# A nanobody on the helical face of a Nocardia DUF3263 protein

The surface this nanobody covers on its target, a DUF3263 domain-containing protein from Nocardia, is mostly helical. It combines a patch of aromatic and small nonpolar side chains with acidic residues on either side.

Target sequence: MNQMETELLEFAVAWAPYGGNDDEAFVRFGLSSVQFHARLLRLLHGPAAHVLTHATRAALHRQCSDRLRHVRYENDRPA

Starting nanobody: QVQLQESGGGLVQPGGSLRLSCAASGRTDGIYLSSWFRQAPGKEREFVAVADRNSGRNFYADSVQGRFTVSRDDAKNTVYLQMNSLKPEDTAVYYCAILKKLGPLSFEQYWGQGTQVTVSS

A model of the two together, with the target as the first chain:
């Protein structure tokens, strides 16, 4: 895992008890909510996530699902 | 390794104000986030406010935005919650919490025992 991915995952872990912090993620990483959570979801499916507690992984998966559900819902709506 | 003690709770009329304090003692190095949560009877504990020591920025739940202010006094290892324009819906046990960074990807959260806030006419 490169340094940027480590920082992103560490940020996510720190803010997980608060449901994340999209504004701070943008300030720190330059990523929109969707960009941040798409990257976070990939990290959660990778080996780095094995060092996290089950509760933290579950919270972060829920956070990603909530943030990314809006995108899928918008893309799936009839025009 | 860290003990947190809340104080400042009490009974107040709607529209009133209270200031909560949370004093940290023990191994207080590495504090990253200092926060307040609350739990009303029969409800889940919910986030109220957080002070990010690293960035100097504070964040609030939508329900308290504009009415509550979190602040810190690092010399006293104390975090405060100024609660203004209190409503009956703010009635809860308020808990102080800190998130301490132990190393890479490693954090530990510590909780106080809580202080009761009751907003009643």
């Amino acid at each position: 895992m490169n340094q940027m991915e480590t920082e992103l995952l560490e940020f996510a872990v720190a803010w997980a008890p608060y449901g994340g912090n999209d504004d701070e993620a943008f300030v720190r990483f330059g990523l929109s909510s969707v960009q941040f959570h798409a990257r976070l979801l990939r990290l959660l499916h990778g080996p780095a996530a094995h060092v996290l507690t089950h509760a933290t992984r579950a919270a972060l998966h829920r956070q990603c699902s909530d943030r990314l559900r809006h995108v899928r819902y918008e893309n799936d709506r009839p025009a | 390794q860290v003990q947190l003690q809340e104080s400042g709770g009490g009974l107040v009329q709607p529209g009133g104000s209270l200031r909560l304090s949370c004093a940290a003692s023990g191994r207080t190095d590495g504090i990253y986030l200092s926060s307040w949560f609350r739990q009303a009877p029969g409800k889940e504990r919910e986030f109220v406010a957080v002070a990010d020591r690293n960035s100097g920025r504070n964040f609030y739940a939508d329900s308290v935005q504009g009415r509550f202010t979190v602040s810190r006094d690092d010399a006293k290892n104390t975090v405060y919650l100024q609660m203004n324009s209190l409503k009956p819906e703010d009635t809860a046990v308020y808990y102080c919490a800190i998130l301490k960074k132990l190393g890479p990807l490693s954090f530990e959260q510590y909780w106080g025992q809580g202080t009761q806030v009751t907003v009643s006419s």

Positions are counted sequentially along each chain, without an antibody numbering scheme. Nothing here is measured: every structure is modelled, and every outcome comes from a computed assessment of the interface.

At the start, binder L33, S35, F37, F47 and V50 surround target Y18. The binder's CDR2 faces target W15, N21 and E24, while its CDR3 lies along target L9, E10, V13, A14 and P17. Each variant is made from the best design so far and compared with it.

## Around the target's Y18 and E24

What happens with S to W at position 35, S to H at position 55 and Q to V at position 109? The modelled interaction gets much weaker. Binder S35 hydrogen-bonds to target Y18, S55 grazes E24 and Q109 rests on P17, but the variant has no reliable placement. Tryptophan may crowd Y18, though any of the three substitutions could be responsible.

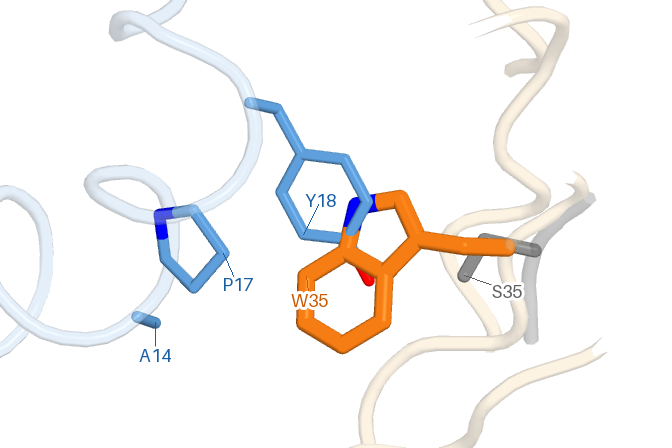
S to W at position 35, overlaid on the earlier design's pose near target A14, P17 and Y18, with the old side chain gray, the new one orange and target residues blue. The close-ups each come from a single predicted structure, whose polar contacts are dashed; the text counts only contacts that most of the models share.

How does R to Y at position 57 fare? It is a far poorer predicted binder. Binder R57 in CDR2 forms a salt bridge with target E24, and with tyrosine the model cannot settle on a pose. Lost charge and an awkward ring are both possible causes.

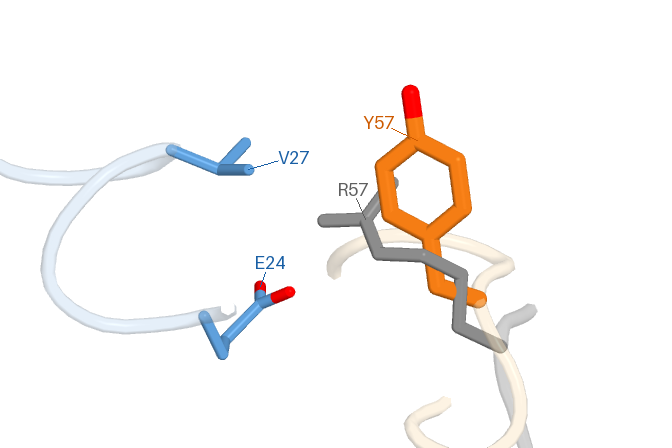
R to Y at position 57, near target E24 and V27.

What does L to F at position 33 do? The modelled interface improves, and F33 is carried forward. In CDR1, leucine contacts target W15 and Y18; phenylalanine keeps both and also reaches A14. Its broad, flat ring probably fills this nonpolar corner more fully.

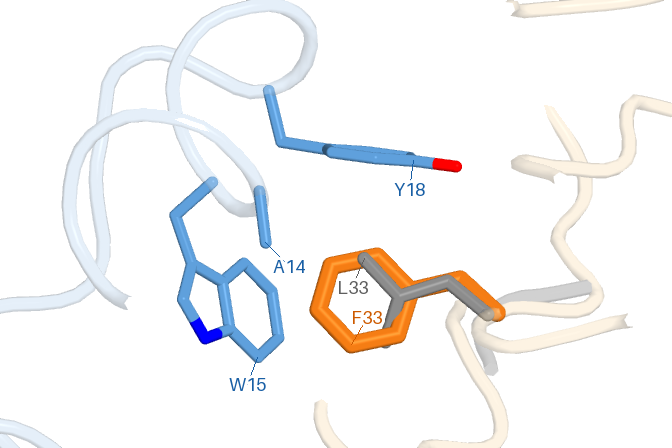
L to F at position 33, with target A14, W15 and Y18.

## CDR3 and the neighbouring loops

What comes of G to K at position 103 with F to W at position 107? This variant scores below the best design so far. Binder G103 only brushes target E10, and lysine makes no lasting contact despite its complementary charge. W107 keeps the contacts of F107 with target E10 and V13 but loses A14. Either a poorer ring fit or the loss of glycine's flexibility could explain the drop.

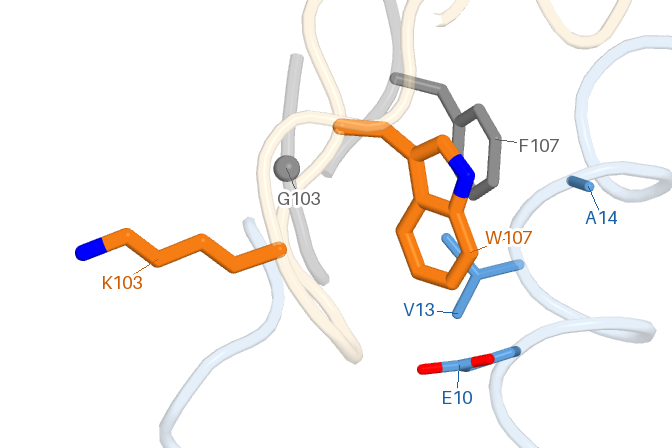
F to W at position 107 and G to K at position 103, with target E10, V13 and A14.

What about F to L at position 33, S to F at position 35 and F to M at position 107? Predicted binding weakens sharply, and no dependable pose emerges. The variant undoes the gain at 33, removes the hydroxyl that bonds to target Y18 and replaces the ring over target V13 and A14. Their separate costs are unknown.

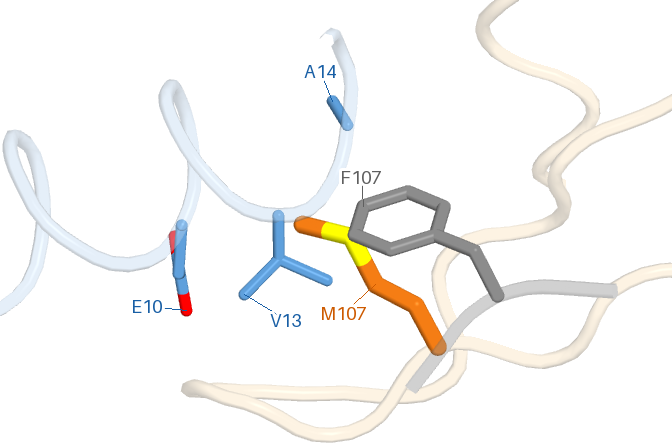
F to M at position 107, with target E10, V13 and A14.

How do R to N at position 57 and Q to I at position 109 compare? The modelled interaction gets much stronger, and both are kept. Binder N57 gives up the salt bridge and only skims target E24. Q109, by now just grazing target P17 and Y18, becomes an isoleucine that sits against P17. That nonpolar pairing may help, although neither substitution is tested alone. The salt bridge is evidently dispensable in this setting.

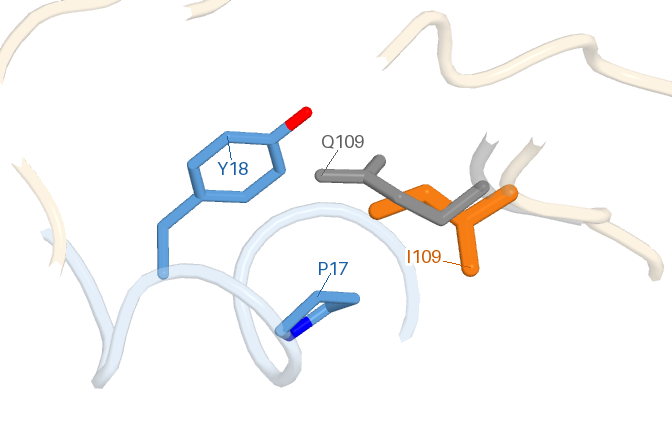
Q to I at position 109, with target P17 and Y18.

Where does F to I at position 33 lead? The modelled interface deteriorates badly. The binder's ring spans target A14, W15 and Y18, whereas isoleucine leaves the pose uncertain. Being nonpolar seems insufficient here, and a shorter side chain that branches near the backbone may have the wrong shape.

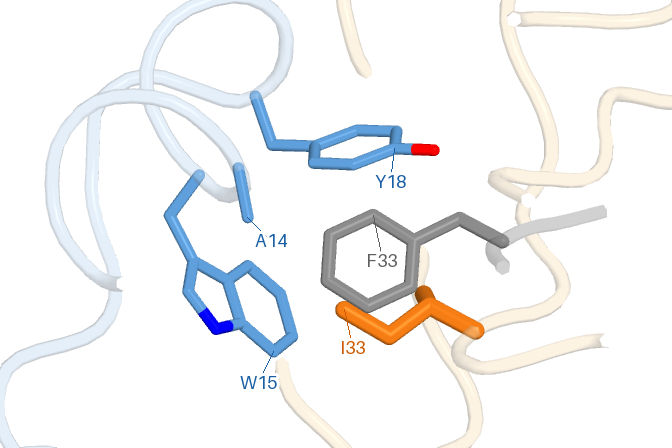
F to I at position 33, with target A14, W15 and Y18.

What follows from N to S at position 57, F to L at position 59 and F to L at position 107? The variant scores far lower and has no trustworthy pose. Binder N57 has little contact to lose, but F59 covers target W15, N21 and E24, and F107 covers E10, V13 and A14. Shrinking both rings is a plausible, unproven cause.

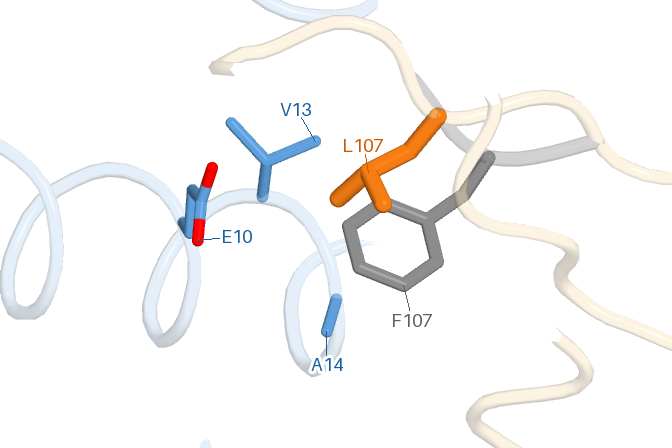
F to L at position 107, with target E10, V13 and A14.

## Along the target's helix from L9 to Y18

What is the effect of L to F at position 99? It is predicted to weaken binding greatly. Binder L99 in CDR3 touches target A14, and phenylalanine adds P17 and Y18. The added contacts do not explain the loss; perhaps the ring disturbs how neighbouring side chains fit.

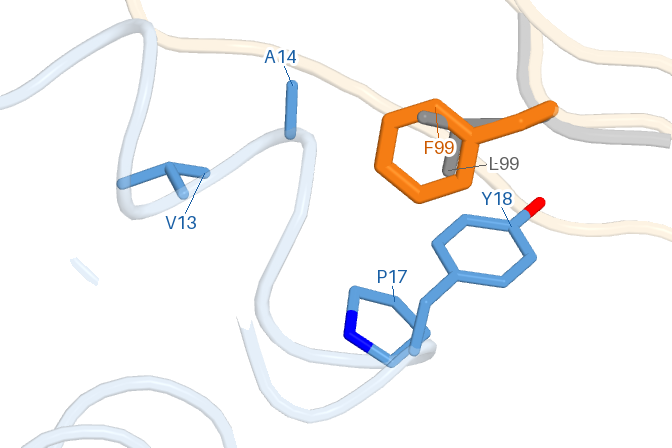
L to F at position 99, with target V13, A14, P17 and Y18.

How does the design respond to F to N at position 59 and L to I at position 105? It becomes a much poorer predicted binder, with no clear placement. Binder L105 lies against target L9, E10 and V51 and makes a backbone hydrogen bond to E10. Isoleucine's branching could upset that fit, while asparagine at 59 offers target W15 much less nonpolar surface.

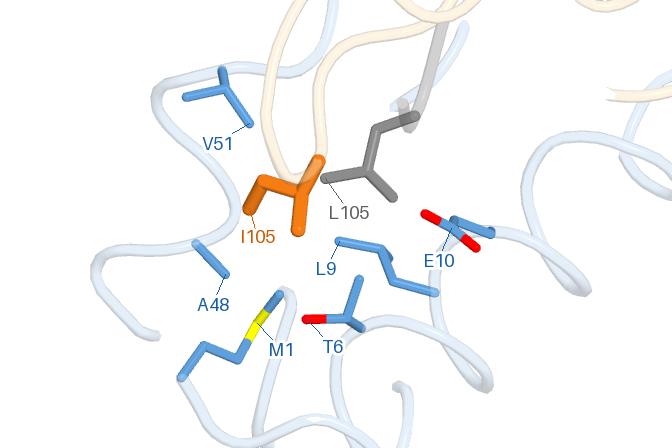
L to I at position 105, with target residues including L9, E10 and V51.

And F to M at position 59 with K to N at position 101? The modelled interaction is far weaker, and the pose is unresolved. Binder K101 forms a salt bridge with target E10 that neutral asparagine cannot reproduce. Methionine also replaces the ring beside target W15, so the loss cannot be assigned to charge alone.

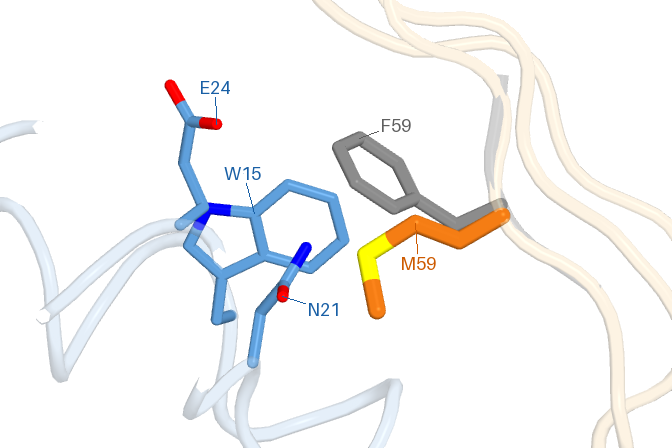
F to M at position 59, overlaid on the earlier design's pose with target W15, N21 and E24.

What results from F to G at position 33 and I to S at position 109? The variant falls far below the best design so far, without a credible pose. Glycine removes the side chain facing target A14, W15 and Y18, and serine offers little to target P17. Lost nonpolar packing is the likely reason.

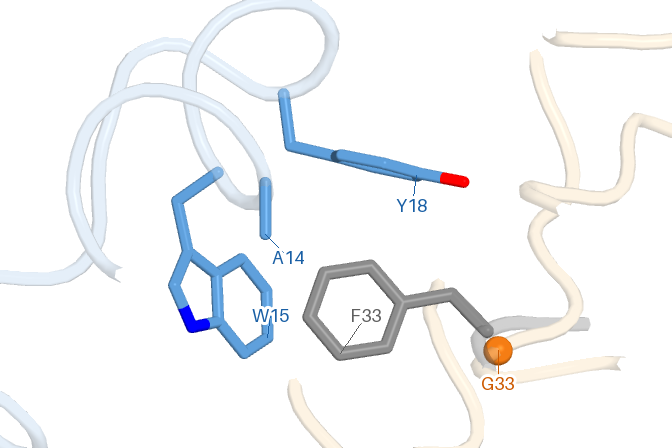
F to G at position 33, overlaid on the earlier design's pose with target A14, W15 and Y18.

How do F to L at position 33 and D to M at position 52 turn out? The modelled interface deteriorates markedly. Binder L33 keeps target W15 and Y18 but loses A14. D52 touches target W15 and sits near the like charge of E24, while M52 contacts both without that repulsion. Any benefit from removing the charge fails to rescue the pair.

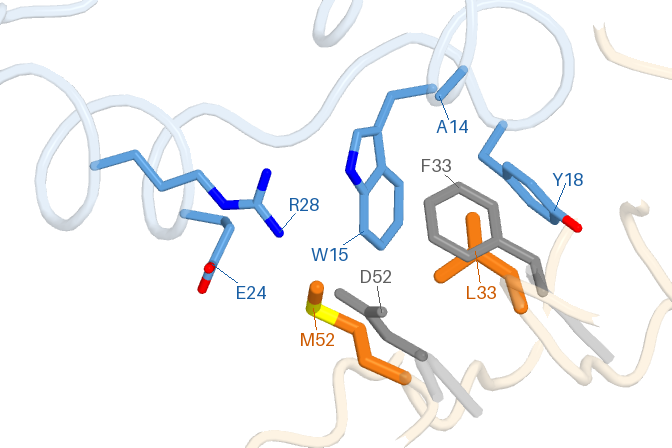
F to L at position 33 and D to M at position 52, with target A14, W15, Y18, E24 and R28.

What does L to Y at position 99 bring? Predicted binding is much weaker. Tyrosine keeps the leucine's contact with target A14, adds P17 and hydrogen-bonds to the backbone of V13. As with phenylalanine, extra contacts accompany a loss, which suggests that this position suits a smaller side chain than an aromatic ring.

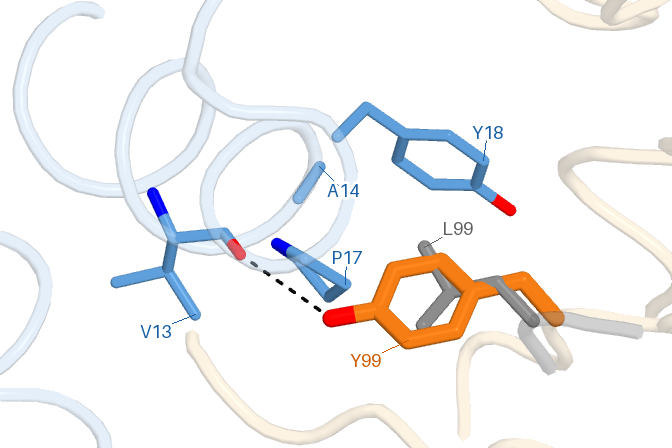
L to Y at position 99, with target V13, A14, P17 and Y18.

## The target's W15 and its flanks

What happens with F to W at position 33 and D to N at position 52? The variant scores far lower, and the model cannot place it with confidence. Asparagine removes the binder's negative charge near target E24 with little change in size. Tryptophan may overfill the space by target A14, W15 and Y18, though the two effects are not separated.

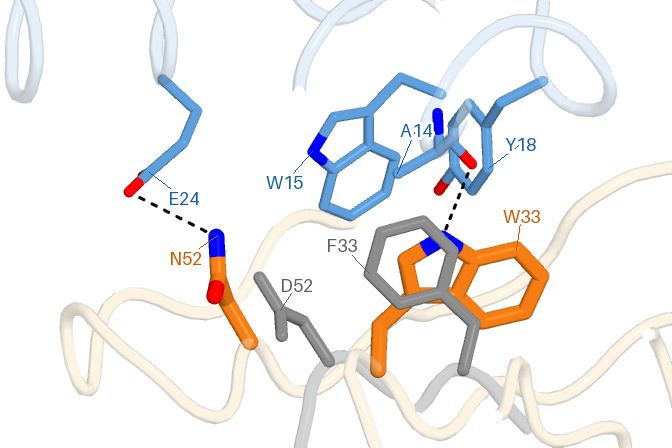
F to W at position 33 and D to N at position 52, with target A14, W15, Y18 and E24.

How about Y to Q at position 32, F to Y at position 33 and S to P at position 35? The modelled interaction weakens severely, leaving no reliable pose. Binder Y32 loses the ring that rests on target A14, and position 33 gains a hydroxyl in nonpolar surroundings. Proline cannot make serine's hydrogen bond to target Y18 and may distort the backbone. Any of these could contribute.

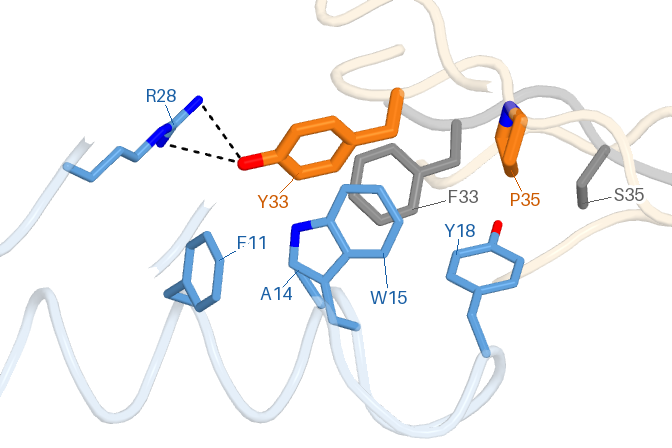
F to Y at position 33 and S to P at position 35, with target F11, A14, W15, Y18 and R28.

Where do S to E at position 35 and F to H at position 59 leave the design? It is a far poorer predicted binder, with an uncertain placement. Glutamate puts a longer, charged side chain where serine bonds to target Y18, and histidine offers target W15 a smaller, more polar ring. Both plausibly suit the aromatic patch less well.

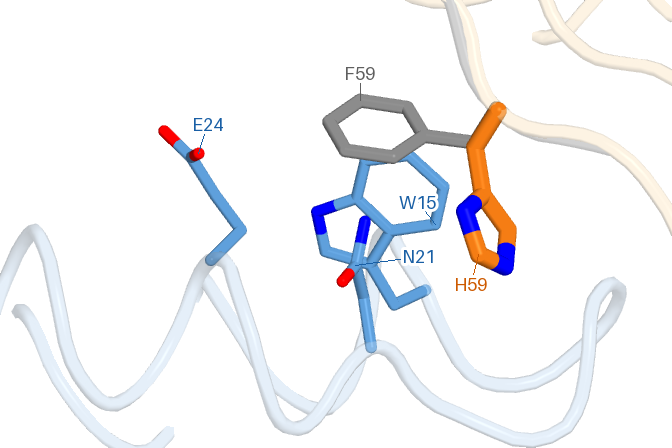
F to H at position 59, overlaid on the earlier design's pose with target W15, N21 and E24.

What comes of V to L at position 50, N to R at position 57 and S to I at position 106? The modelled interaction gets stronger, and all three are carried forward. Binder L50 contacts target W15 and Y18 as valine does, perhaps more snugly. R57 lies against target E24 and restores the salt bridge, while neither residue at 106 touches the target consistently. The gain belongs to the set, and it comes despite lost contacts: binder D52 with target W15, F59 with N21, and the backbone hydrogen bond from L105 to E10.

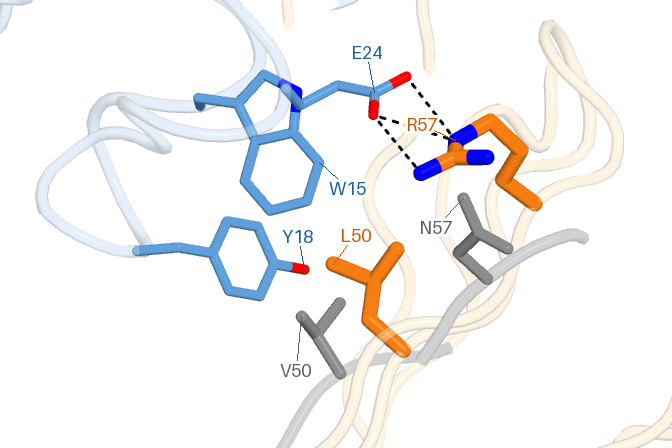
V to L at position 50 and N to R at position 57, with target W15, Y18 and E24.

How do R to I at position 57, P to A at position 104 and F to L at position 107 perform? Together they are predicted to weaken binding greatly. Binder I57 loses the salt bridge and hardly reaches target E24. A104 loses proline's faint contact with target E10 and may loosen the loop, while L107 keeps V13 and A14 but loses E10. Both flanks of the interface give up contact, with no single cause isolated.

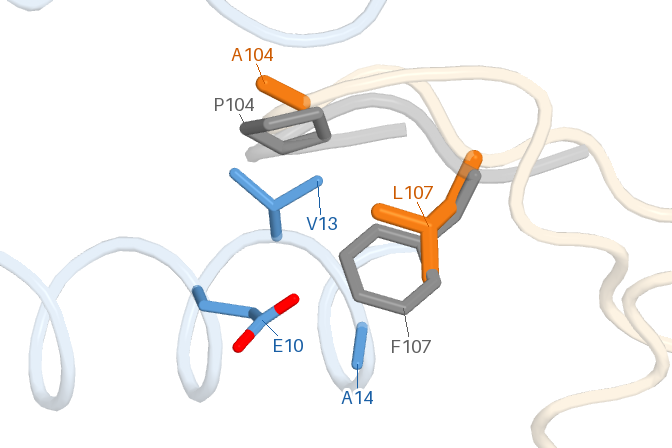
F to L at position 107 and P to A at position 104, with target E10, V13 and A14.

## What this surface asks of a binder

The best design overall differs from the start by L to F at position 33, V to L at position 50, S to I at position 106 and Q to I at position 109. It scores far above the starting nanobody, and its interface is modelled with confidence.

Final sequence: QVQLQESGGGLVQPGGSLRLSCAASGRTDGIYFSSWFRQAPGKEREFVALADRNSGRNFYADSVQGRFTVSRDDAKNTVYLQMNSLKPEDTAVYYCAILKKLGPLIFEIYWGQGTQVTVSS

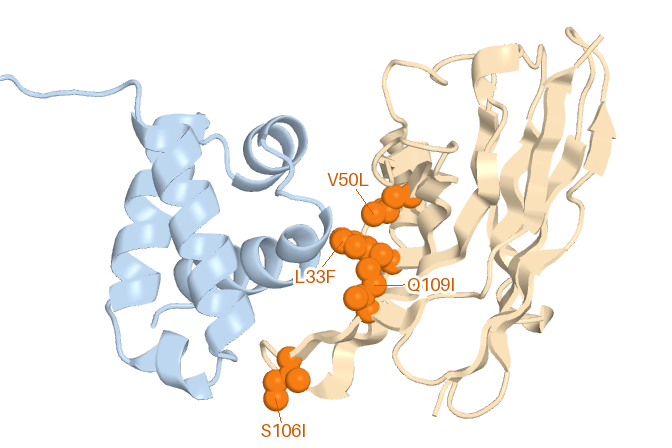
The whole final complex, with the target pale blue, the binder pale orange and side chains that differ from the start as orange spheres.

The predictions favor close nonpolar packing around target A14, W15 and Y18. Binder F33 and L99 have the clearest support, from single substitutions. Y32, F37, F47, L50 and F59 complete the cover, with small S35 hydrogen-bonding to Y18. Every variant that replaces S35, F59 or F107 scores lower, though each carries other changes.

Along the rest of the site, the predictions favor binder L105 and F107 over target L9 to A14, with K101 paired to E10. R57 pairs with target E24, although asparagine also serves in one high-scoring design. I109 arrives with a large predicted gain, but neither it nor I106 is among the final contacts.

The models argue against aromatic rings at 99, tyrosine at 57 and smaller side chains at 33. On this surface, they appear to reward side chains that fit the space more than those that simply add contacts.